The target was glutathione peroxidase from Crassostrea gigas.

Target sequence: MTADVYTNISRPVATASKAVRFTYQYHQLNAYVGEDSHLRVMGFPCNQFGHQEPADNATELFNGLKYVRPGSDFVPTFDIMGIGDVNGEKESFVYTYLKERCRLPDEAKFNPHESFWKTFKIRDVVWNFEKFLVDSNGVPVLRFLSTVEPMDILKISKLLLNDPSCNSCLETELKILESKYPKK

Starting nanobody (VHH), numbered sequentially like the target: EVQLVESGGGLVQPGGSLTLSCAASGSTFGITNMAWYRQAPGKKRELVAGISRGGGTDYMDSVKGRFTISRDNAKNSVYLQMNSLRAEDTAVYYCTATKAYGGYLIYRNYWGQGTLVTVSS

Structure prediction before any mutation:
């Protein structure tokens, strides 16, 4: 029985941009899967955010992680999926499934700098390192925007593994997590 | 936690009408989007119509002009008016609600148990 995190991850880039804001989360994804062998992460490298440079193959991807960003000989210990799109005409079927069952509200798309106003984009991923938490039945239960860190999700994931039927337990943990991310 | 209870399903003739209702109860503060999905036997569950807290709506192509989604934010209820029903509209219809936590950074989906709509002569 597993609790799986699906996350679109940034491609390595040499220059500072908004695309690199969350690359510190690579280390947290390693730490997260290191906490329990039943915790899994499926990382989807994606070029659709922040003017990232495309990588053409797996070697370029892993070299970028190791030498560029996060650098410092970083090696992912979670699963890295094929490079692809998470939004639009060529989006991965996995992301079609996740987005259809775990929609964002219109309020999440009020950023005037994005082209996400169109109806097609109501469900769309809005930045790098969004996370879908999927239970052992393959059902996406929760969606977390980029700023919610992998290690902050950990206790909720362990709850889904150990007591998946306790809805009041989940509500309690979400309220605790909410206190770390207050409304601004 | 949030509980969703659908009602209004039933048997109807082609060309007829039904109104589906769904009420959210429990800890409903933070509910944002509500929507209707449907699943016919042997088919994938599909979005029929969605509605935001601000009233923005969106429909699948095959129901545009026949179905109307609406909501009552004070009651945390969503409705689906289904007109000009066809045999292919036969399905279990599910209500959904999305609850936001942590300043709209964390979203949990809730699903109802479904209500059956059968369109047959």
């Amino acid at each position: 029985m597993t609790a799986d995190v699906y996350t679109n991850i940034s491609r390595p880039v040499a220059t500072a941009s908004k695309a690199v804001r969350f690359t510190y989360q690579y280390h947290q994804l390693n730490a997260y899967v290191g906490e329990d062998s039943h915790l899994r992460v499926m990382g989807f490298p994606c070029n659709q955010f922040g003017h990232q440079e495309p990588a053409d193959n797996a070697t370029e991807l892993f070299n970028g992680l190791k030498y560029v960003r996060p650098g410092s000989d970083f090696v992912p210990t979670f699963d890295i999926m094929g490079i692809g799109d998470v939004n639009g005409e060529k989006e991965s079927f996995v992301y079609t499934y996740l987005k259809e069952r775990c929609r964002l509200p219109d309020e999440a798309k009020f950023n005037p700098h994005e082209s996400f106003w169109k109806t097609f984009k109501i469900r769309d991923v809005v930045w790098n390192f969004e996370k879908f938490l999927v239970d052992s039945n393959g059902v996406p239960v929760l969606r977390f925007l980029s700023t919610v860190e992998p290690m902050d999700i950990l206790k909720i994931s362990k709850l889904l593994l150990n007591d998946p039927s306790c809805n009041s337990c989940l509500e309690t943990e979400l309220k605790i997590l909410e206190s770390k991310y207050p409304k601004k | 936690e949030v509980q969703l209870v659908e009602s209004g399903g039933g048997l109807v003739q082609p060309g007829g009408s039904l109104t589906l209702s769904c009420a959210a109860s429990g800890s409903t503060f933070g509910i944002t989007n509500m929507a209707w999905y449907r699943q016919a036997p042997g088919k994938k569950r599909e979005l029929v119509a969605g509605i935001s807290r601000g009233g923005g709506t969106d429909y699948m192509d095959s129901v545009k002009g026949r179905f109307t989604i609406s909501r009552d934010n004070a009651k945390n209820s969503v409705y689906l008016q289904m007109n000009s029903l066809r045999a292919e509209d036969t399905a279990v219809y599910y209500c959904t609600a999305t609850k936001a936590y942590g300043g709209y950074l964390i979203y949990r989906n809730y699903w109802g148990q479904g209500t059956l709509v059968t369109v047959s002569s």

All structures and effects on binding described here were computed, not measured in a laboratory.

## Round 1: Thr32→Asp + Tyr104→Arg

In the binder, Thr32 of CDR1 rested on target Pro105, and Tyr104 of CDR3 grazed target Leu145. When introduced together, the mutations had essentially no effect on predicted binding. Arg104 formed a salt bridge with target Glu107, while Asp32 kept the proline contact but put a negative charge near that same glutamate. The two effects may have cancelled.

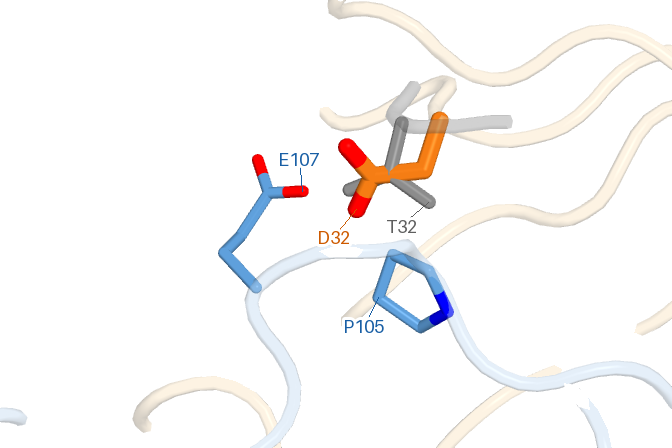
Thr32→Asp beside target Pro105 and Glu107, with the old side chain gray, the new one orange and target residues blue. The close-ups each come from a single predicted structure, whose polar contacts are dashed; some don't hold up in repeat predictions, and the text doesn't count them.

## Round 2: Ile106→Trp + Tyr107→Trp

In CDR3, Ile106 lay against target Phe144 and Leu177. Tyr107 contacted target Leu104, Pro105 and Leu145 and paired backbones with Arg143. Checked in silico, the double mutation looked like a downgrade. Both tryptophans reached additional target residues, but binder Leu105 lost its packing against target Leu145, as did binder Asn109 against target Cys102. The added bulk probably unsettled neighboring loop residues.

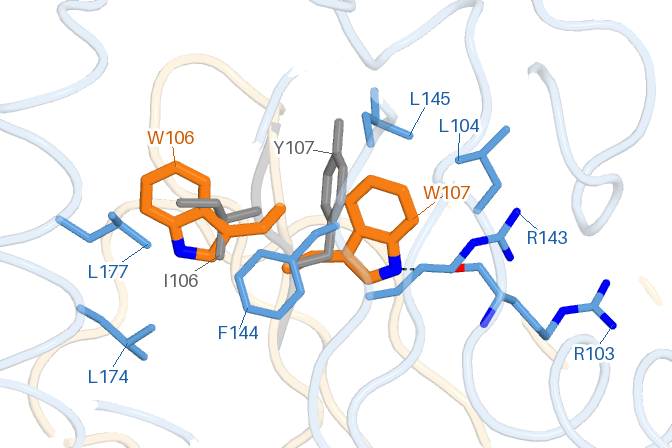
Ile106→Trp + Tyr107→Trp among target Leu104, Arg143, Phe144, Leu145 and Leu177.

## Round 3: Asn33→Ile + Arg53→Lys

Asn33 of CDR1 hydrogen-bonded to the backbone of target Leu104 and touched Pro105; Arg53 of CDR2 only brushed target Glu107. With these mutations, the target was predicted to find the binder a largely unchanged partner. Ile33 exchanged the hydrogen bond for packing against target Arg103, possibly an even trade, and Lys53 made no lasting contact.

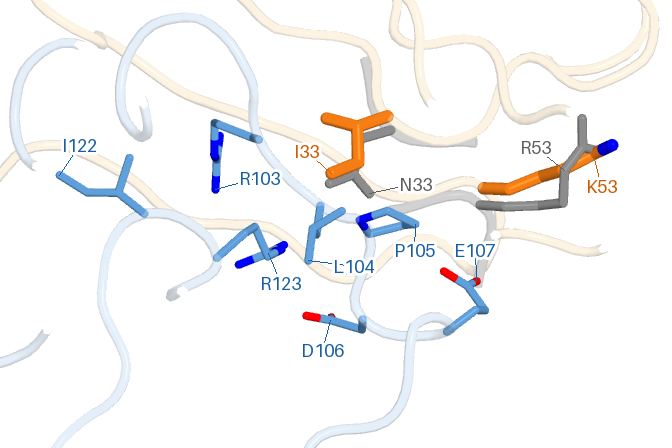
Asn33→Ile + Arg53→Lys near target Arg103, Leu104, Pro105 and Glu107.

## Round 4: Gly102→Lys + Tyr107→Trp

The backbone of CDR3 Gly102 hydrogen-bonded to target Glu178, while Tyr107 lay across target Leu104, Pro105 and Leu145. In this binder, the pair sharply reduced predicted binding, and no reliable bound arrangement emerged. Glycine may permit a loop shape that lysine disfavors, although that mutation was not tested alone.

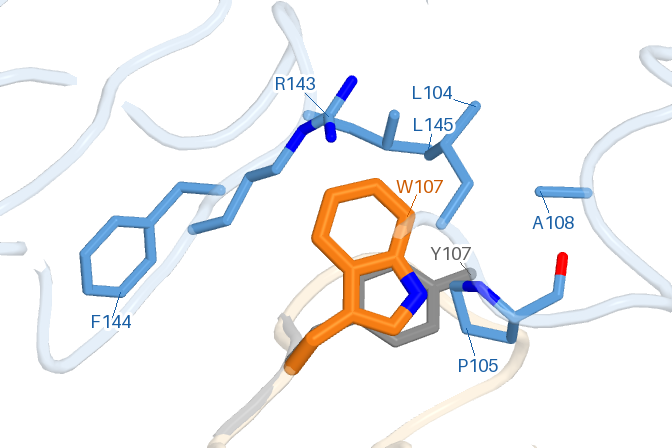
Tyr107→Trp with target Leu104, Pro105, Arg143 and Leu145.

## Round 5: Arg53→His

Binder Arg53 had only a glancing contact with target Glu107. When introduced here, histidine left predicted binding about the same, and the starting design remained the running best. His53 hydrogen-bonded to that glutamate through its backbone, suggesting that the side chain mattered little.

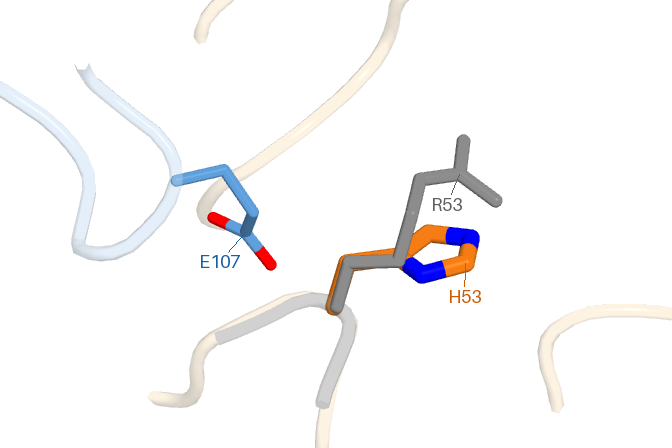
Arg53→His beside target Glu107.

## Round 6: Gly102→Lys + Tyr107→Arg

Binder Gly102 bonded to target Glu178, and Tyr107 covered the nonpolar target patch of Leu104, Pro105 and Leu145. In silico, this combination looked like a severe downgrade. The binder could not be placed with confidence. Gly102→Lys, shared with round 4, was a plausible cause, though a charge facing that patch could also have contributed.

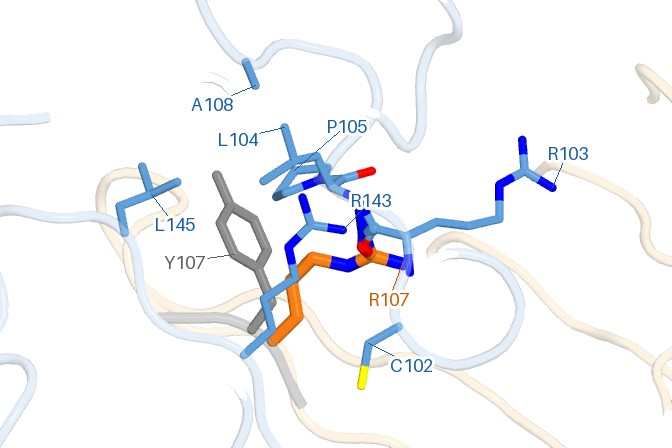
Tyr107→Arg with target Leu104, Pro105, Arg143 and Leu145.

## Round 7: Tyr107→Ile + Asn109→Gln

Binder Tyr107 occupied the same nonpolar patch, while CDR3 Asn109 touched target Cys102 and hydrogen-bonded to the backbone of target Arg101. With both mutations engineered in, the target was expected to find the binder a tighter partner, and this design became the running best.

Ile107 retained the contact with target Pro105 and the backbone bond to Arg143. Gln109 kept the bond to target Arg101 and paired backbones with Val141. Elsewhere, binder Tyr101 reached target Lys175, and binder Gly102 paired backbones with target Lys184. A smaller hydrophobic residue at 107 may have let the loop seat better, but this round did not separate the mutations.

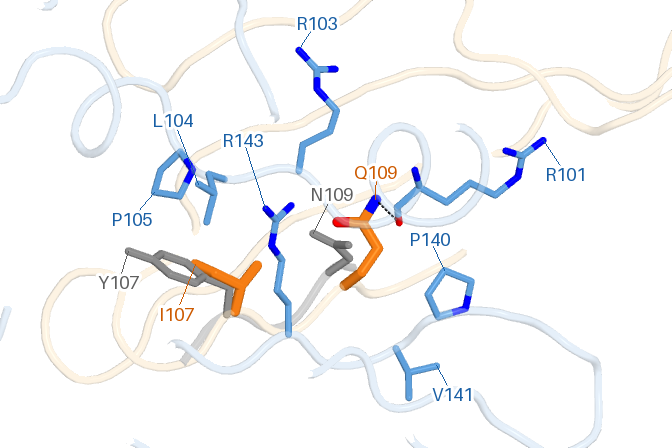
Tyr107→Ile + Asn109→Gln among target Arg101, Pro105, Val141 and Arg143.

## Round 8: Tyr101→Leu + Gln109→Glu

CDR3 Tyr101 hydrogen-bonded to target Glu171 and lay along its helix, touching Leu174, Lys175 and Glu178. Gln109 bonded to the backbones of target Arg101 and Val141. The mutations greatly reduced modelled binding. Leu101 touched only target Leu174, Glu109 lost the bond to target Arg101, and binder Lys99 lost its salt bridge with target Glu171. Both substitutions removed hydrogen-bond donors, and either could have been costly.

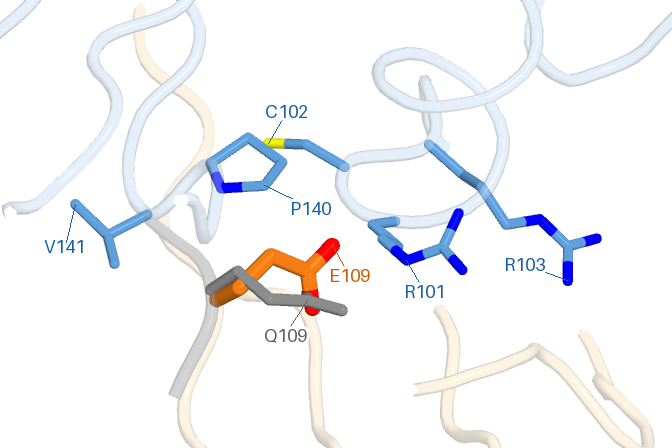
Gln109→Glu near target Arg101, Cys102 and Val141.

## Round 9: Leu105→Thr + Ile106→Phe

CDR3 Leu105 paired backbones with target Leu145 and contacted Val148, Tyr181 and Lys184; Ile106 sat against target Phe144 and Leu177. When introduced into the running best, the mutations improved predicted binding, and both were carried forward. Thr105 kept the backbone pairing and the Tyr181 contact, while Phe106 additionally reached target Leu174 and Glu178. The ring probably filled the largely hydrophobic space between the target's strand and helix more fully.

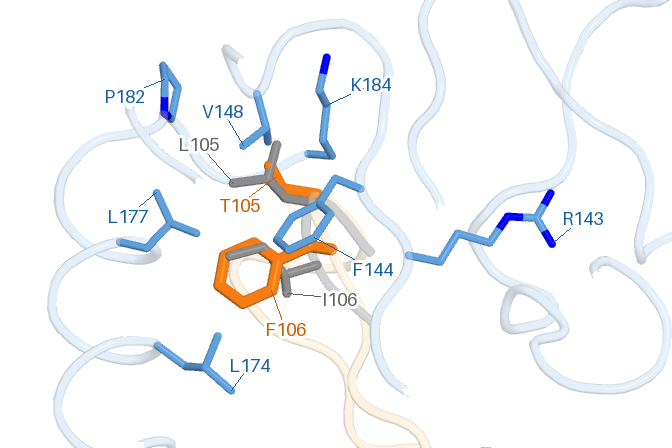
Leu105→Thr + Ile106→Phe among target Phe144, Val148, Leu174, Leu177 and Lys184.

## Round 10: Phe106→Ile + Gln109→Asn

Binder Phe106 spanned target Phe144, Leu174, Leu177 and Glu178, and Gln109 engaged target Arg101 and Val141. Checked computationally, restoring both starting residues looked like a downgrade. Ile106 no longer reached Leu174 or Glu178, whereas Asn109 kept its target partners and added Pro140 and Cys102. Loss of the ring was therefore the likelier cause, though it was not isolated.

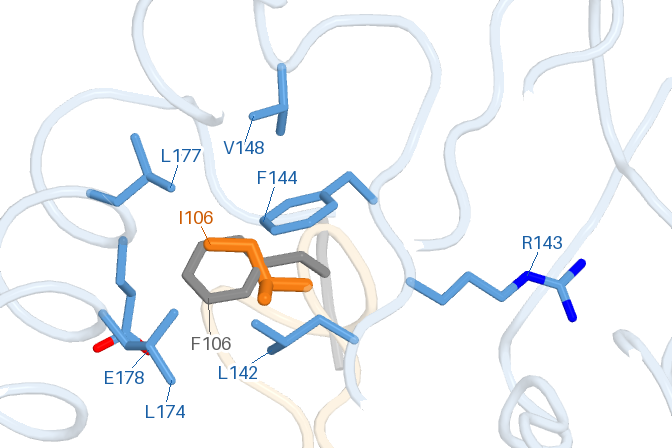
Phe106→Ile with target Phe144, Leu174, Leu177 and Glu178.

## Round 11: Thr105→Leu

Binder Thr105 paired backbones with target Leu145 and touched Tyr181. With leucine restored, the target was predicted to find the binder a looser partner. Leu105 added contact with target Val148, but binder Gly102 and Tyr104 lost their hold on target Lys184. Threonine thus mattered in its own right, perhaps by leaving room for the target's C-terminal tail.

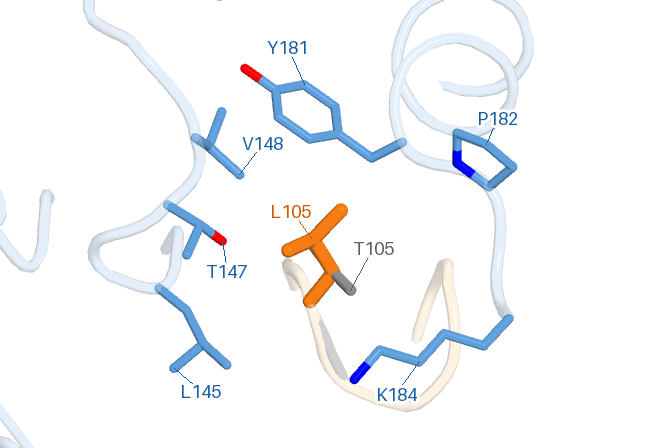
Thr105→Leu near target Leu145, Val148, Tyr181 and Lys184.

## Round 12: Asn33→Val + Ile107→Asn

Binder Asn33 bonded to the backbone of target Leu104, while Ile107 touched target Cys102 and Arg143, pairing backbones with the latter. In this binder, the mutations strongly reduced predicted binding. No dependable complex was obtained, so contacts could not explain the result. Since a hydrophobic residue at 33 had been tolerated in round 3, polarity at 107 was the stronger suspect.

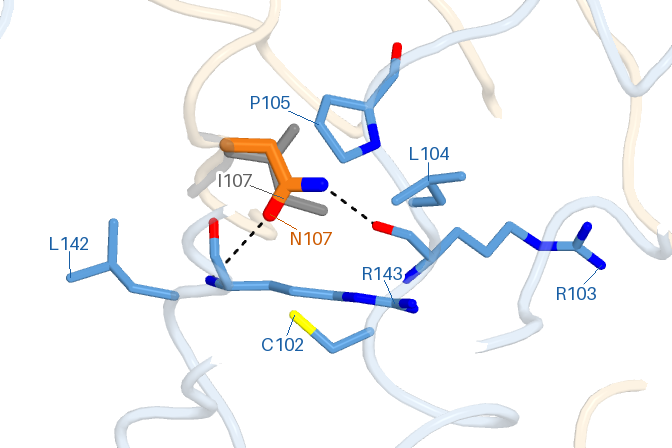
Ile107→Asn with target Cys102, Leu104, Pro105 and Arg143.

## Round 13: Gln109→Leu

Binder Gln109 hydrogen-bonded to the backbone of target Arg101, and both touched and paired backbones with target Val141. When introduced alone, leucine improved computed binding, giving a new running best. Leu109 preserved the backbone pairing and nestled against target Arg101 and Cys102. Nonpolar packing apparently served better here than a side-chain hydrogen bond, possibly because leucine is less costly to remove from water.

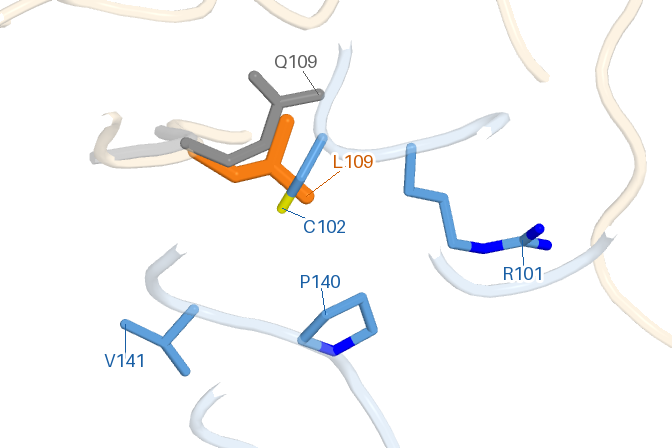
Gln109→Leu among target Arg101, Cys102, Pro140 and Val141.

## Round 14: Ile107→Phe

In the running best, Ile107 engaged the target only through its backbone bond with Arg143. In silico, phenylalanine looked like a major downgrade. Its ring contacted target Leu104, Pro105, Arg143 and Leu145, but binder Tyr101, Gly102 and Tyr104 lost contacts with target Lys175, Lys184 and Ala108, respectively. Extra local packing seemed to come at the expense of the rest of CDR3.

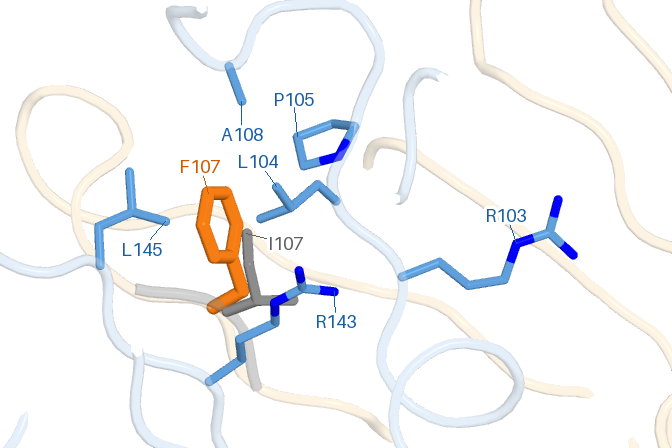
Ile107→Phe with target Leu104, Pro105, Arg143 and Leu145.

## Round 15: Thr98→Trp

Thr98, near the base of CDR3, only skimmed target Arg101 and Arg103. With tryptophan engineered in, the target was expected to find the binder a much looser partner. Trp98 reached target Cys102, but the binder shifted, losing the bonds from its Asn33 to target Leu104 and its Gly102 to target Lys184. There was probably too little room for the indole.

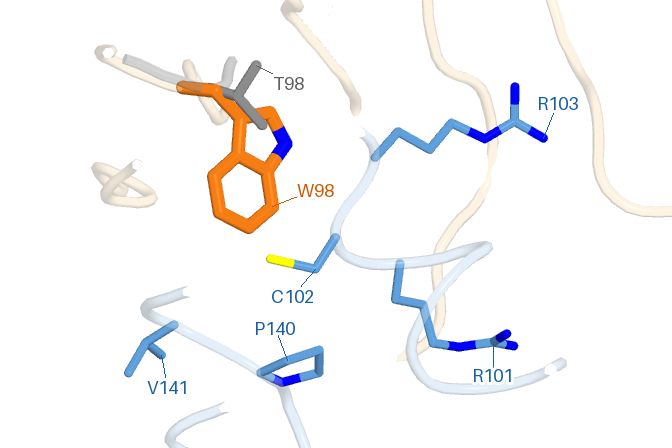
Thr98→Trp near target Arg101, Cys102 and Arg103.

## Round 16: Thr105→Ile + Ile107→Phe

Binder Thr105 touched target Tyr181 and bonded to the backbones of Leu145 and Pro182; Ile107 paired with target Arg143. Together the mutations markedly reduced predicted binding. Ile105, lacking a hydroxyl, lost the Pro182 bond. Phe107 covered the nonpolar patch, and the same contacts with target Lys175 and Lys184 disappeared as in round 14, so the ring alone could have explained the decline.

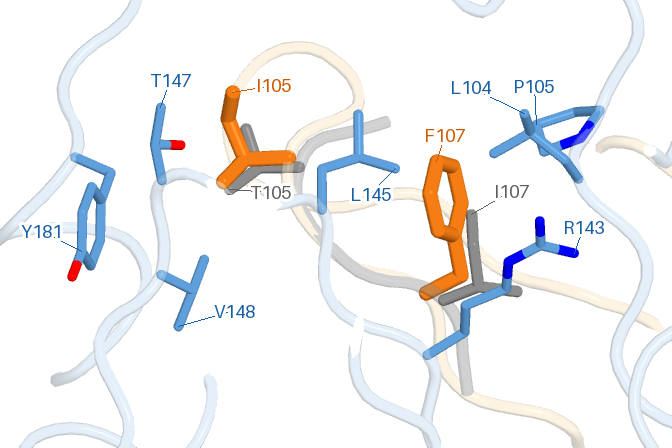
Thr105→Ile + Ile107→Phe among target Leu104, Pro105, Arg143, Leu145 and Tyr181.

## Round 17: Ile107→Tyr + Leu109→Asn

Binder Ile107 and Leu109 paired backbones with target Arg143 and Val141, respectively, and Leu109 also lay against target Arg101 and Cys102. When reintroduced, the starting residues severely impaired predicted binding. Asn109 kept only the Cys102 contact. Tyr107 regained the nonpolar patch, while binder Tyr101 and Gly102 again lost target Lys175 and Lys184, consistent with an aromatic residue at 107 unseating the loop.

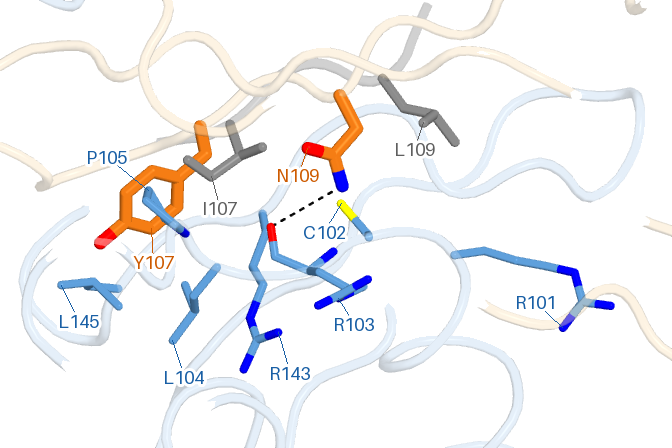
Ile107→Tyr + Leu109→Asn among target Arg101, Cys102, Leu104, Pro105 and Arg143.

## Best design and target preferences

The round 13 design was the best overall. It carried Leu105→Thr + Ile106→Phe + Tyr107→Ile + Asn109→Leu, had a confidently modelled interface, and was predicted to bind far better than the starting nanobody.

Final sequence: EVQLVESGGGLVQPGGSLTLSCAASGSTFGITNMAWYRQAPGKKRELVAGISRGGGTDYMDSVKGRFTISRDNAKNSVYLQMNSLRAEDTAVYYCTATKAYGGYTFIRLYWGQGTLVTVSS

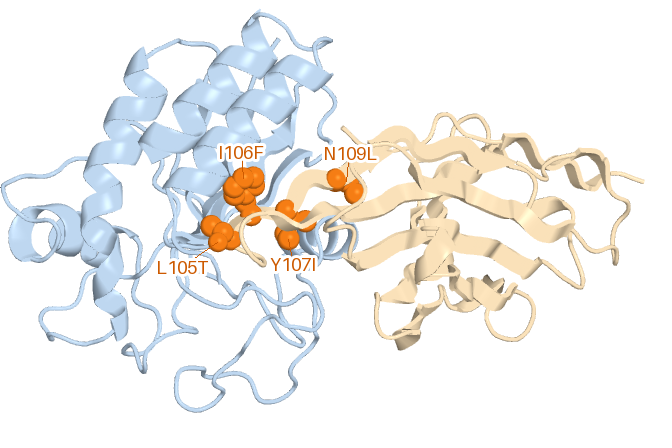
The final complex, with the target pale blue, the binder pale orange and side chains differing from the start as orange spheres.

The predictions favored an interface carried by CDR3, with the backbones of binder positions 105, 107 and 109 bonded to target Leu145, Arg143 and Val141. The preferred side chains were a small polar threonine at 105, phenylalanine at 106, a compact hydrophobic isoleucine at 107 and nonpolar leucine at 109. The best design also retained Tyr101 and Gly102 along the target helix, and salt bridges from Lys99 and Arg108 to target Glu171.

The predictions disfavored aromatic residues at binder position 107, leucine at 105 and tryptophan at 98. On the weaker evidence of paired mutations, they also argued against polar or charged residues at 107, tryptophan at 106, glutamate at 109, and replacing Tyr101 or Gly102. Overall, they favored side chains that let the whole loop settle over those that gained the most contact locally.